Substitutions in a nanobody modelled against a DUF3127 domain-containing protein

The target is a protein containing DUF3127, a domain of unknown function, and the sequence used may cover only one domain of it. Its site combines strand residues, including Arg16, Ile18, Lys27 to Glu33 and Asp90 to Tyr92, with a loop running from Glu63 to Leu69.

Target sequence: MKVNNPRHPHKCTVYRIIGEDSFSDGKKVILYEGICRKEGSTNLGTFKTDNVIKSDYLLSLPEIVEGILAGDLIDVTDRQGTFTQCMVTDSYAGNLGTTVYFNLAKN

Starting nanobody (VHH) sequence: QVQLVESGGGLVQAGGSLRLSCAASGFTVYSNVIYWYRQAPGKEREWVAAISTRYDTTEYADSVKGRFTISRDNAKNTVYLQMNSLKPEDTAVYYCYVDRRDKYWGQGTQVTVSA

A model of the two together, with the target as the first chain:
């Protein structure tokens, strides 16, 4: 493993499935692929007008990646292993990079 | 203010080619996935192609794969759809589209393929 940026020691792919239906496999569109940091989220709940959004994890990306949406997917590898098809709940692209809130795939 | 402007549509005979352009403003295409959709008369709008402009990676609906090519010019903030071997079934209004929490559609450009 090559250590290029200790702030972002993990690797991930953030992607979207498009064009799927009952009889057609969807296509995988890559939104981001590269280094990241996966970490636990305290999940304060996004206090929208009527709902709390729970996210157990967040992903810090060192680049601005706009257009990541709830329902998009993440494969991420940290020191403990690889977690696939994790589901994005929200994202924010700011001046310092992108934060992507997500949960692990359901069992 | 996000804006998408399509151009390049027109009338063409079957077997011909057209190149559509989608000029973006108010955001950089590089950070986004850009889509082409089309809507034929009396039908629902359908997905045609997508490009992850950061990686220049592309996906196509099965009905156009091998005939259409989506591409980008990040310096011009523009996405293209090269349409070859056109068929009458490709007749539609073609839209470019980006979803950045709000859905942004261009005004569309008409493509008509005569037999």
């Amino acid at each position: 493993m090559k250590v290029n940026n200790p702030r972002h020691p993990h690797k991930c792919t953030v992607y979207r499935i498009i064009g799927e239906d009952s009889f057609s496999d969807g296509k995988k569109v890559i939104l981001y692929e590269g280094i990241c940091r996966k970490e636990g989220s305290t999940n304060l709940g996004t206090f929208k007008t009527d709902n709390v959004i729970k996210s157990d994890y967040l992903l810090s990306l060192p680049e601005i990646v706009e257009g990541i949406l709830a329902g998009d997917l993440i494969d991420v590898t940290d020191r403990q292993g690889t977690f696939t098809q994790c589901m994005v709940t929200d994202s924010y692209a700011g001046n310092l990079g992108t934060t992507v809130y997500f949960n692990l795939a359901k069992n | 203010q996000v804006q998408l402007v399509e151009s390049g549509g027109g009338l063409v005979q079957a077997g011909g080619s057209l190149r559509l352009s989608c000029a973006a403003s108010g955001f950089t295409v590089y950070s986004n996935v850009i889509y082409w959709y089309r809507q034929a008369p009396g039908k629902e709008r359908e997905w045609v192609a997508a490009i992850s402009t950061r990686y220049d990676t592309t996906e196509y609906a099965d009905s156009v794969k091998g005939r259409f090519t989506i591409s980008r010019d990040n310096a011009k903030n523009t996405v293209y759809l090269q349409m070859n071997s056109l068929k009458p079934e490709d007749t539609a209004v073609y839209y470019c589209y980006v979803d950045r929490r709000d859905k942004y559609w261009g005004q569309g450009t008409q493509v008509t393929v005569s037999a």

Residues are numbered sequentially along each chain, without an antibody numbering scheme. All structures and effects are computed, so each verdict reflects a predicted interface and not an experiment. Every mutant is made from, and compared with, the working design, meaning the best one so far. Substitutions always refer to the nanobody.

The first mutant is p.Ala50Leu/p.Arg100Lys. In CDR2, Ala50 grazes target Val29, while in CDR3, Arg100 lies against target Glu66 and forms a salt bridge with it. The pair is a poorer predicted binder. The complex cannot be modelled reliably, and neither substitution can be singled out as the cause.

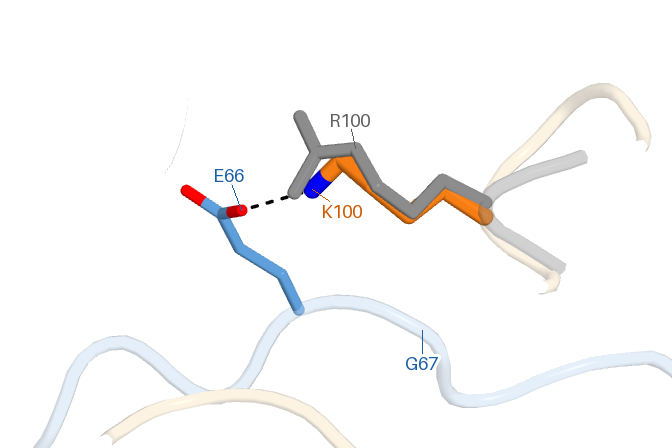
The p.Arg100Lys substitution beside target Glu66 and Gly67, with the old side chain gray, the new one orange and target residues blue, as in all close-ups. Each close-up shows one of several predicted models, with close polar atoms joined by dashes; a bond that most other predictions lack is treated as absent in the text.

In p.Arg54Tyr, the CDR2 residue replaced makes a salt bridge with target Glu63 and a hydrogen bond to the Ile64 backbone. The modelled interaction gets much weaker. No dependable binding geometry emerges, but tyrosine is uncharged, so losing the pairing with Glu63 is a likely reason.

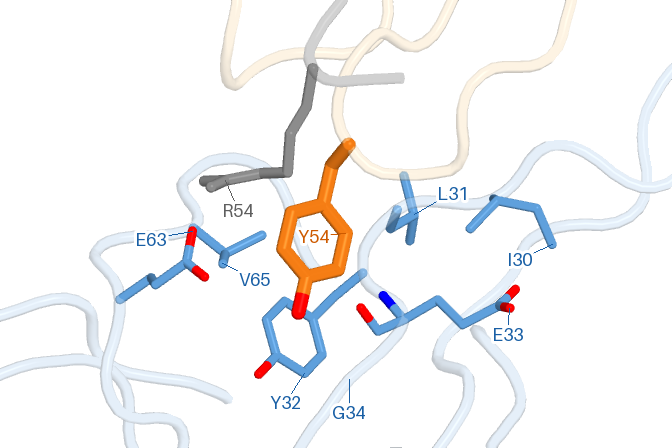
The p.Arg54Tyr mutant overlaid on the earlier pose, near target Ile30 to Gly34, Glu63 and Val65.

Asn32 in CDR1 only brushes target Glu66 and Gly67. Its replacement, p.Asn32Leu, comes out far behind in the prediction. The mutant's placement is uncertain, and the faint original contacts do not explain so large an effect.

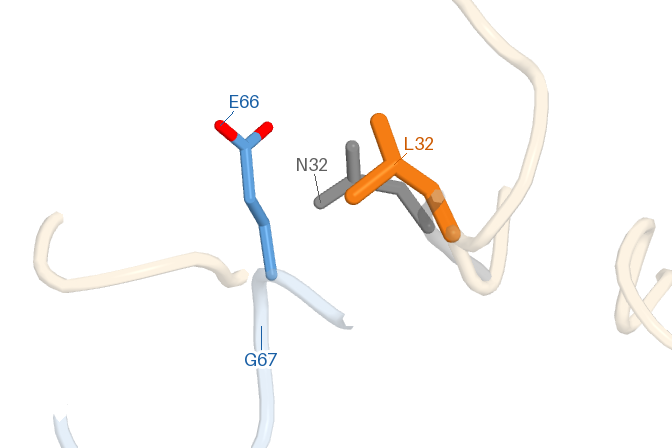
The p.Asn32Leu mutant overlaid on the earlier pose, beside target Glu66 and Gly67.

The substitution p.Arg101Asn alters a CDR3 residue that forms a salt bridge with target Asp90 and a hydrogen bond to the Ser91 backbone. It is predicted to be deleterious. The new contacts are unresolved, although the shorter, neutral asparagine plausibly gives up interactions that help hold this particular design in place.

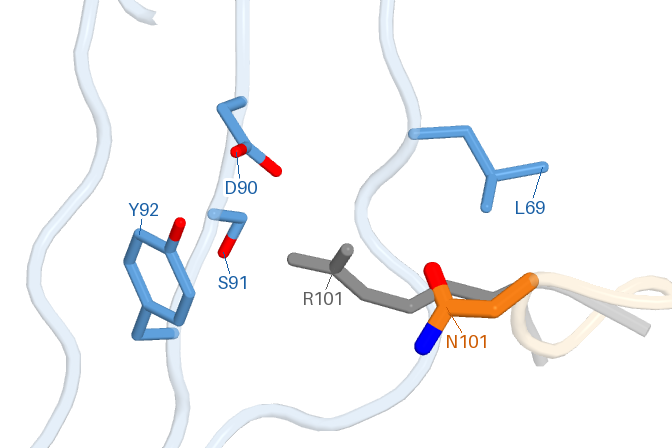
Position 101 in p.Arg101Asn, with target Leu69, Asp90, Ser91 and Tyr92.

With p.Asn32Arg, a long cationic side chain replaces the asparagine at the edge of target Glu66 and Gly67. This mutant is a poorer predicted binder, and it has no trustworthy docked arrangement. A nearby acidic residue is apparently not enough to make an added positive charge useful.

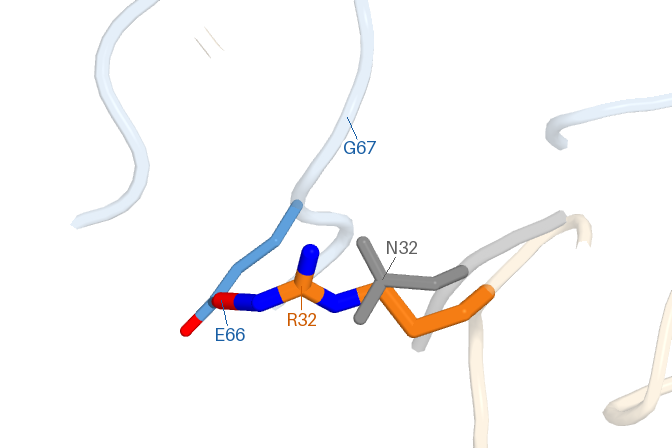
The p.Asn32Arg substitution next to target Glu66 and Gly67.

Tyr55 in CDR2 rests against target Ile30, Leu31 and Tyr32 and hydrogen-bonds to the Glu33 backbone. With p.Tyr55Phe, the modelled interaction gets weaker. The resulting complex is too uncertain to inspect, but phenylalanine keeps the ring and lacks only the hydroxyl, which suggests that the hydrogen bond matters.

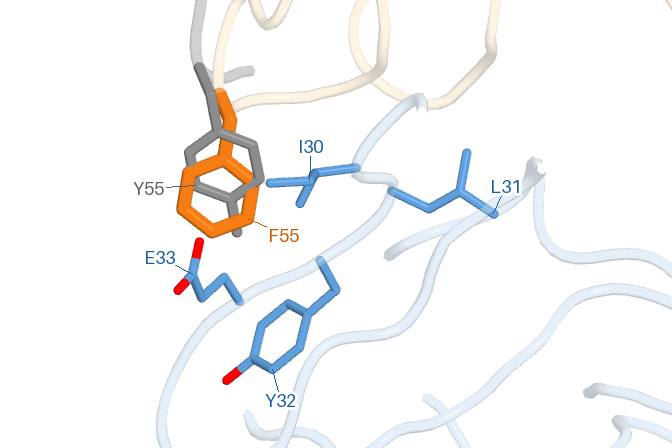
The p.Tyr55Phe substitution alongside target Ile30, Leu31, Tyr32 and Glu33.

Another CDR1 substitution, p.Ser31Ile, affects a serine in marginal contact with target Ile64, Val65 and Glu66. The result is a much poorer predicted binder whose position on the target is unsettled. A bulky, branched side chain may not fit here, though no modelled contact confirms this.

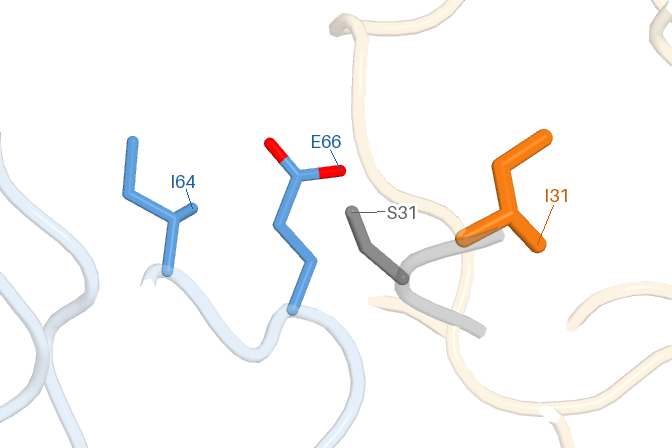
The p.Ser31Ile mutant superposed on the earlier pose, with target Ile64 and Glu66.

In CDR3, p.Asp99Tyr replaces an aspartate that sits against target Leu69. The mutant comes out behind in the prediction, with no reliable model of its contacts. An aromatic ring might seem a natural partner for leucine, but it may be too large, or the aspartate may help shape CDR3.

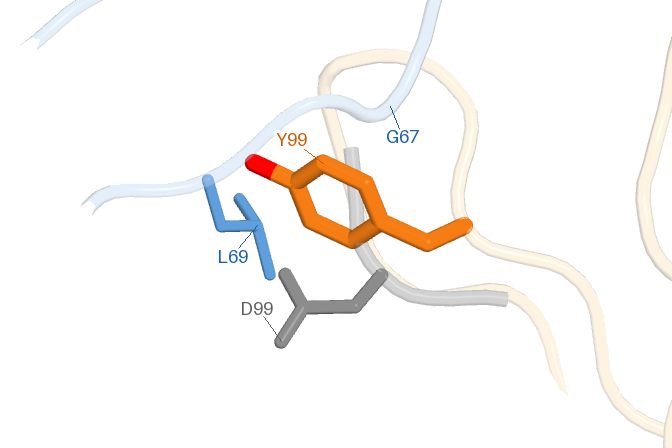
Position 99 in p.Asp99Tyr, near target Gly67 and Leu69.

The neighbouring substitution, p.Arg100Tyr, changes the arginine that lies along target Glu66 and pairs with its charge. It is predicted to be strongly deleterious, and the binding mode is left undefined. A rigid ring may be less able than a flexible polar side chain to present a hydrogen-bond donor to the glutamate.

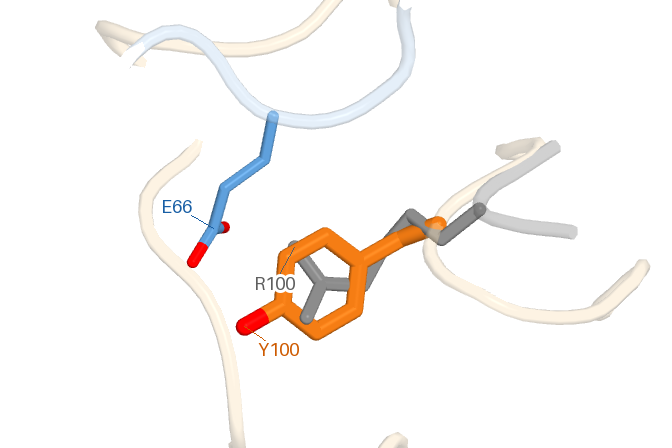
The p.Arg100Tyr mutant superposed on the earlier pose, beside target Glu66.

Ser52 in CDR2 hydrogen-bonds to the backbone of target Ile30, and p.Ser52Ala removes its hydroxyl. The modelled interaction gets much stronger, and this mutant becomes the working design. Ala52 nestles against target Val29, which nanobody Thr57 now also contacts. Nonpolar contact probably suits this spot between hydrophobic residues better than a hydroxyl, which must shed water to make its bond.

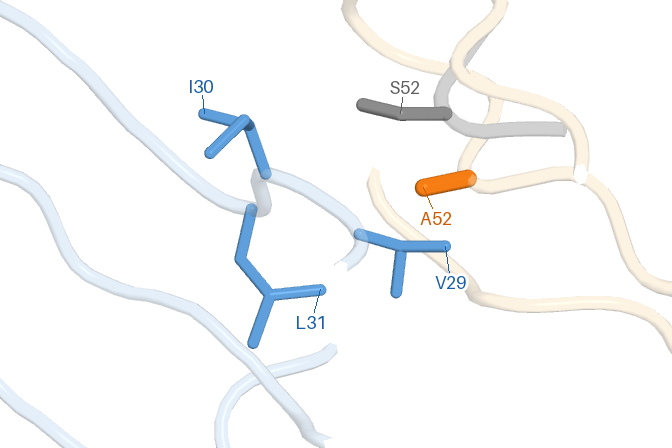
The p.Ser52Ala substitution beside target Val29, Ile30 and Leu31.

On the Ala52 background, p.Asn32Leu again replaces the asparagine that skims target Glu66 and Gly67. This time it is predicted to be about neutral, and it is not kept. Leu32 leans on Glu66, while nanobody Ser31 loses contact with target Val65, so gain and loss may cancel. The contrast with its earlier result suggests that a better-anchored design can tolerate a change that the starting one cannot.

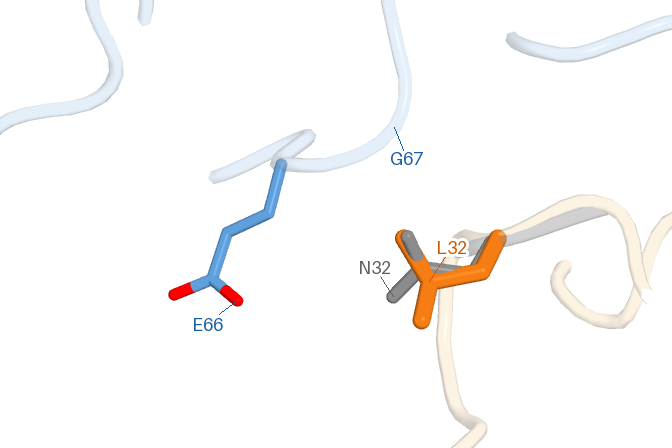
The p.Asn32Leu substitution in the Ala52 design, with target Glu66 and Gly67.

The mutant p.Asn32Leu/p.Ala52Val combines that same change, near target Glu66 and Gly67, with enlargement of the alanine that contacts target Val29. It is a better predicted binder, and both substitutions enter the working design. Val52 stays against Val29, Leu32 makes only light contact with Gly67, and nanobody Thr57 no longer reaches Val29. Because Leu32 alone was about neutral, fuller hydrophobic contact from valine is the likelier source of the gain. Valine is not tested without Leu32, however, so the two may cooperate.

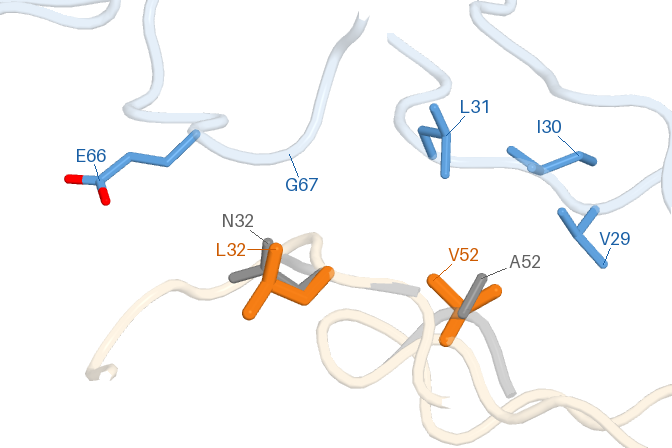
The p.Asn32Leu/p.Ala52Val substitutions, with target Val29 to Leu31, Glu66 and Gly67.

In this working design, Arg54 lies against target Glu63 and forms a salt bridge with it. The mutant p.Arg54Asn comes out far behind in the prediction. Asn54 merely grazes target Leu31, and nanobody Tyr55 loses its contact with target Ile30. Together with the tyrosine result, this suggests that position 54 needs both reach and positive charge, and that it may help seat its neighbour.

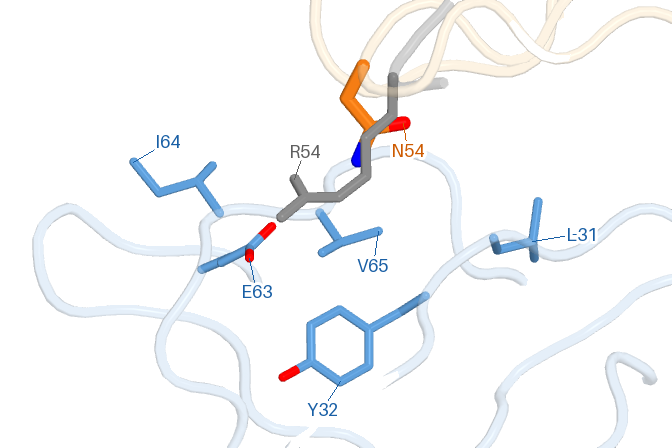
Position 54 in p.Arg54Asn, with target Leu31, Tyr32 and Glu63 to Val65.

Arg101 now makes only glancing contact with target Leu69. With p.Arg101Ser, the modelled interaction is essentially unchanged, and the working design keeps its arginine. Ser101 has no consistent partner on the target. The salt bridge to Asp90 was already absent on this background, which may explain why shortening the side chain costs little here although asparagine was unfavorable in the starting design.

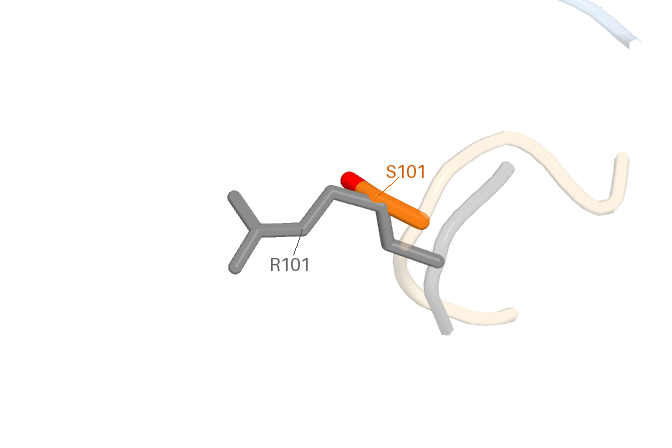
The p.Arg101Ser substitution, with no target residue close enough to be drawn.

The substitution p.Arg100Gln puts a neutral amide in place of the arginine that forms a salt bridge with target Glu66. It is predicted to be beneficial and is carried forward. Gln100 hydrogen-bonds to Glu66, and nanobody Leu32 gains contact with target Leu31, Val65 and Glu66. Positive charge thus appears dispensable here. Unlike tyrosine, the slender glutamine may satisfy the glutamate while leaving room for CDR1 to settle against the target.

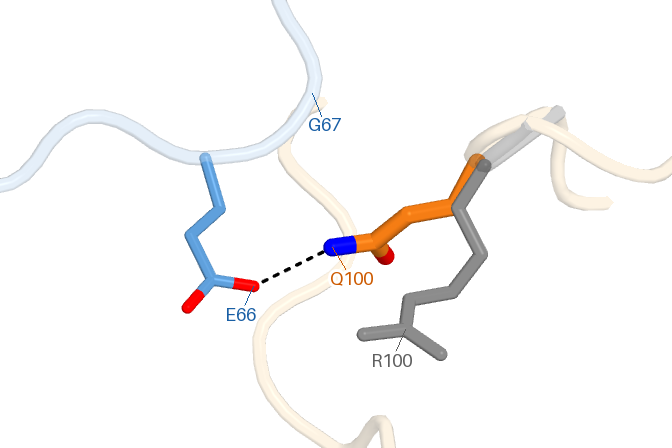
The p.Arg100Gln substitution beside target Glu66 and Gly67.

Glu59 in CDR2 lies across target Lys27 and Val29. Its replacement in p.Glu59Leu gives a poorer predicted binder. Leu59 touches the same residues, so the contacts alone do not explain the drop. One possibility is that glutamate offers a favorable charge near Lys27, even without a modelled salt bridge.

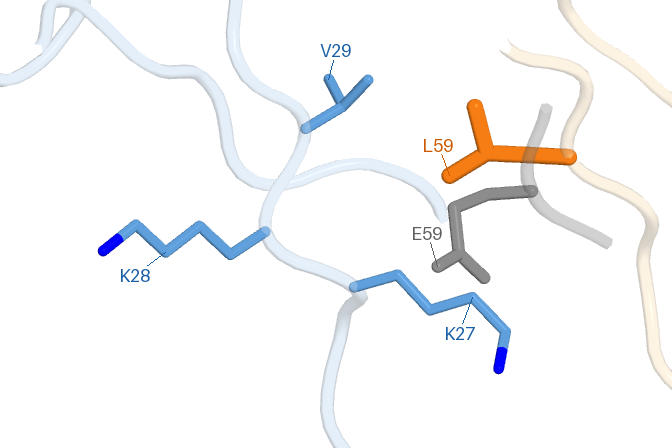
Position 59 in p.Glu59Leu, with target Lys27, Lys28 and Val29.

With p.Val52Ser, the valine resting on target Val29 reverts to the starting residue. The modelled interaction gets much weaker. Ser52 restores the hydrogen bond to the target Ile30 backbone and nanobody Val33 gains contact with Val29, but the bond between nanobody Gln100 and target Glu66 disappears. This agrees with the alanine result: position 52 seems to favor a nonpolar side chain, and its influence may extend across the interface.

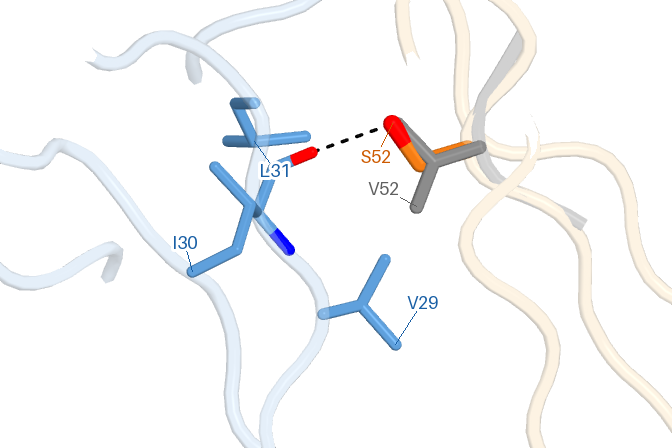
The p.Val52Ser substitution alongside target Val29, Ile30 and Leu31.

The best design overall is p.Asn32Leu/p.Ala52Val/p.Arg100Gln as built on the Ala52 intermediate, or p.Asn32Leu/p.Ser52Val/p.Arg100Gln relative to the start. It is a far better predicted binder than the starting nanobody, and its interface is modelled with confidence.

Final sequence: QVQLVESGGGLVQAGGSLRLSCAASGFTVYSLVIYWYRQAPGKEREWVAAIVTRYDTTEYADSVKGRFTISRDNAKNTVYLQMNSLKPEDTAVYYCYVDQRDKYWGQGTQVTVSA

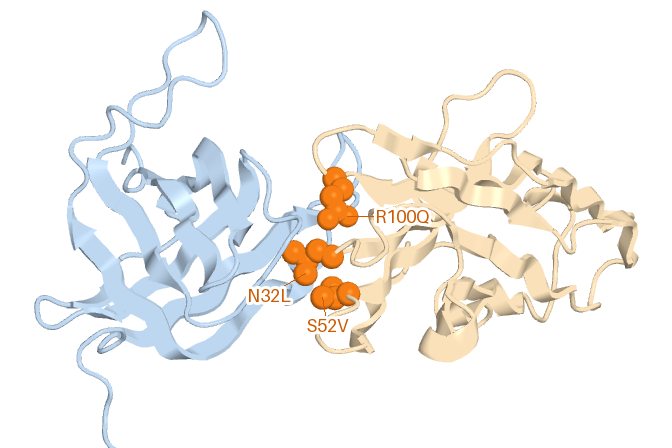
The whole final complex, with the target pale blue, the nanobody pale orange and side chains that differ from the start shown as orange spheres.

The predictions favor a CDR2 that combines nonpolar contact with specific polar anchors. Position 52 does best with a small hydrophobic side chain, alanine or valine, against target Val29. Position 54 favors arginine, which pairs with target Glu63, bonds to the Ile64 backbone and rests against Tyr32. Position 55 favors tyrosine, with its ring on target Ile30 and Tyr32 and a hydrogen bond to the Glu33 backbone. Glutamate is preferred to leucine at position 59, near target Lys27.

Along the target loop, the predictions favor glutamine at position 100 as a partner for Glu66, and aspartate over tyrosine at position 99 beside Leu69. Leu32 ends up contacting target Leu31 and Val65 to Ile68, but its value depends on the surrounding design. Position 101 appears to matter less once the other changes at positions 32 and 52 are present. Nanobody Tyr35 bonds to target Arg16, framework Trp47 covers target Ile18, Gly19 and Lys27, and framework Asp62 pairs with Lys27, although none of these positions is tested by substitution.

On this computed evidence, the changes to avoid are serine at position 52, loss of the arginine at 54 or the hydroxyl at 55, isoleucine at 31, arginine at 32, and tyrosine at 99 or 100.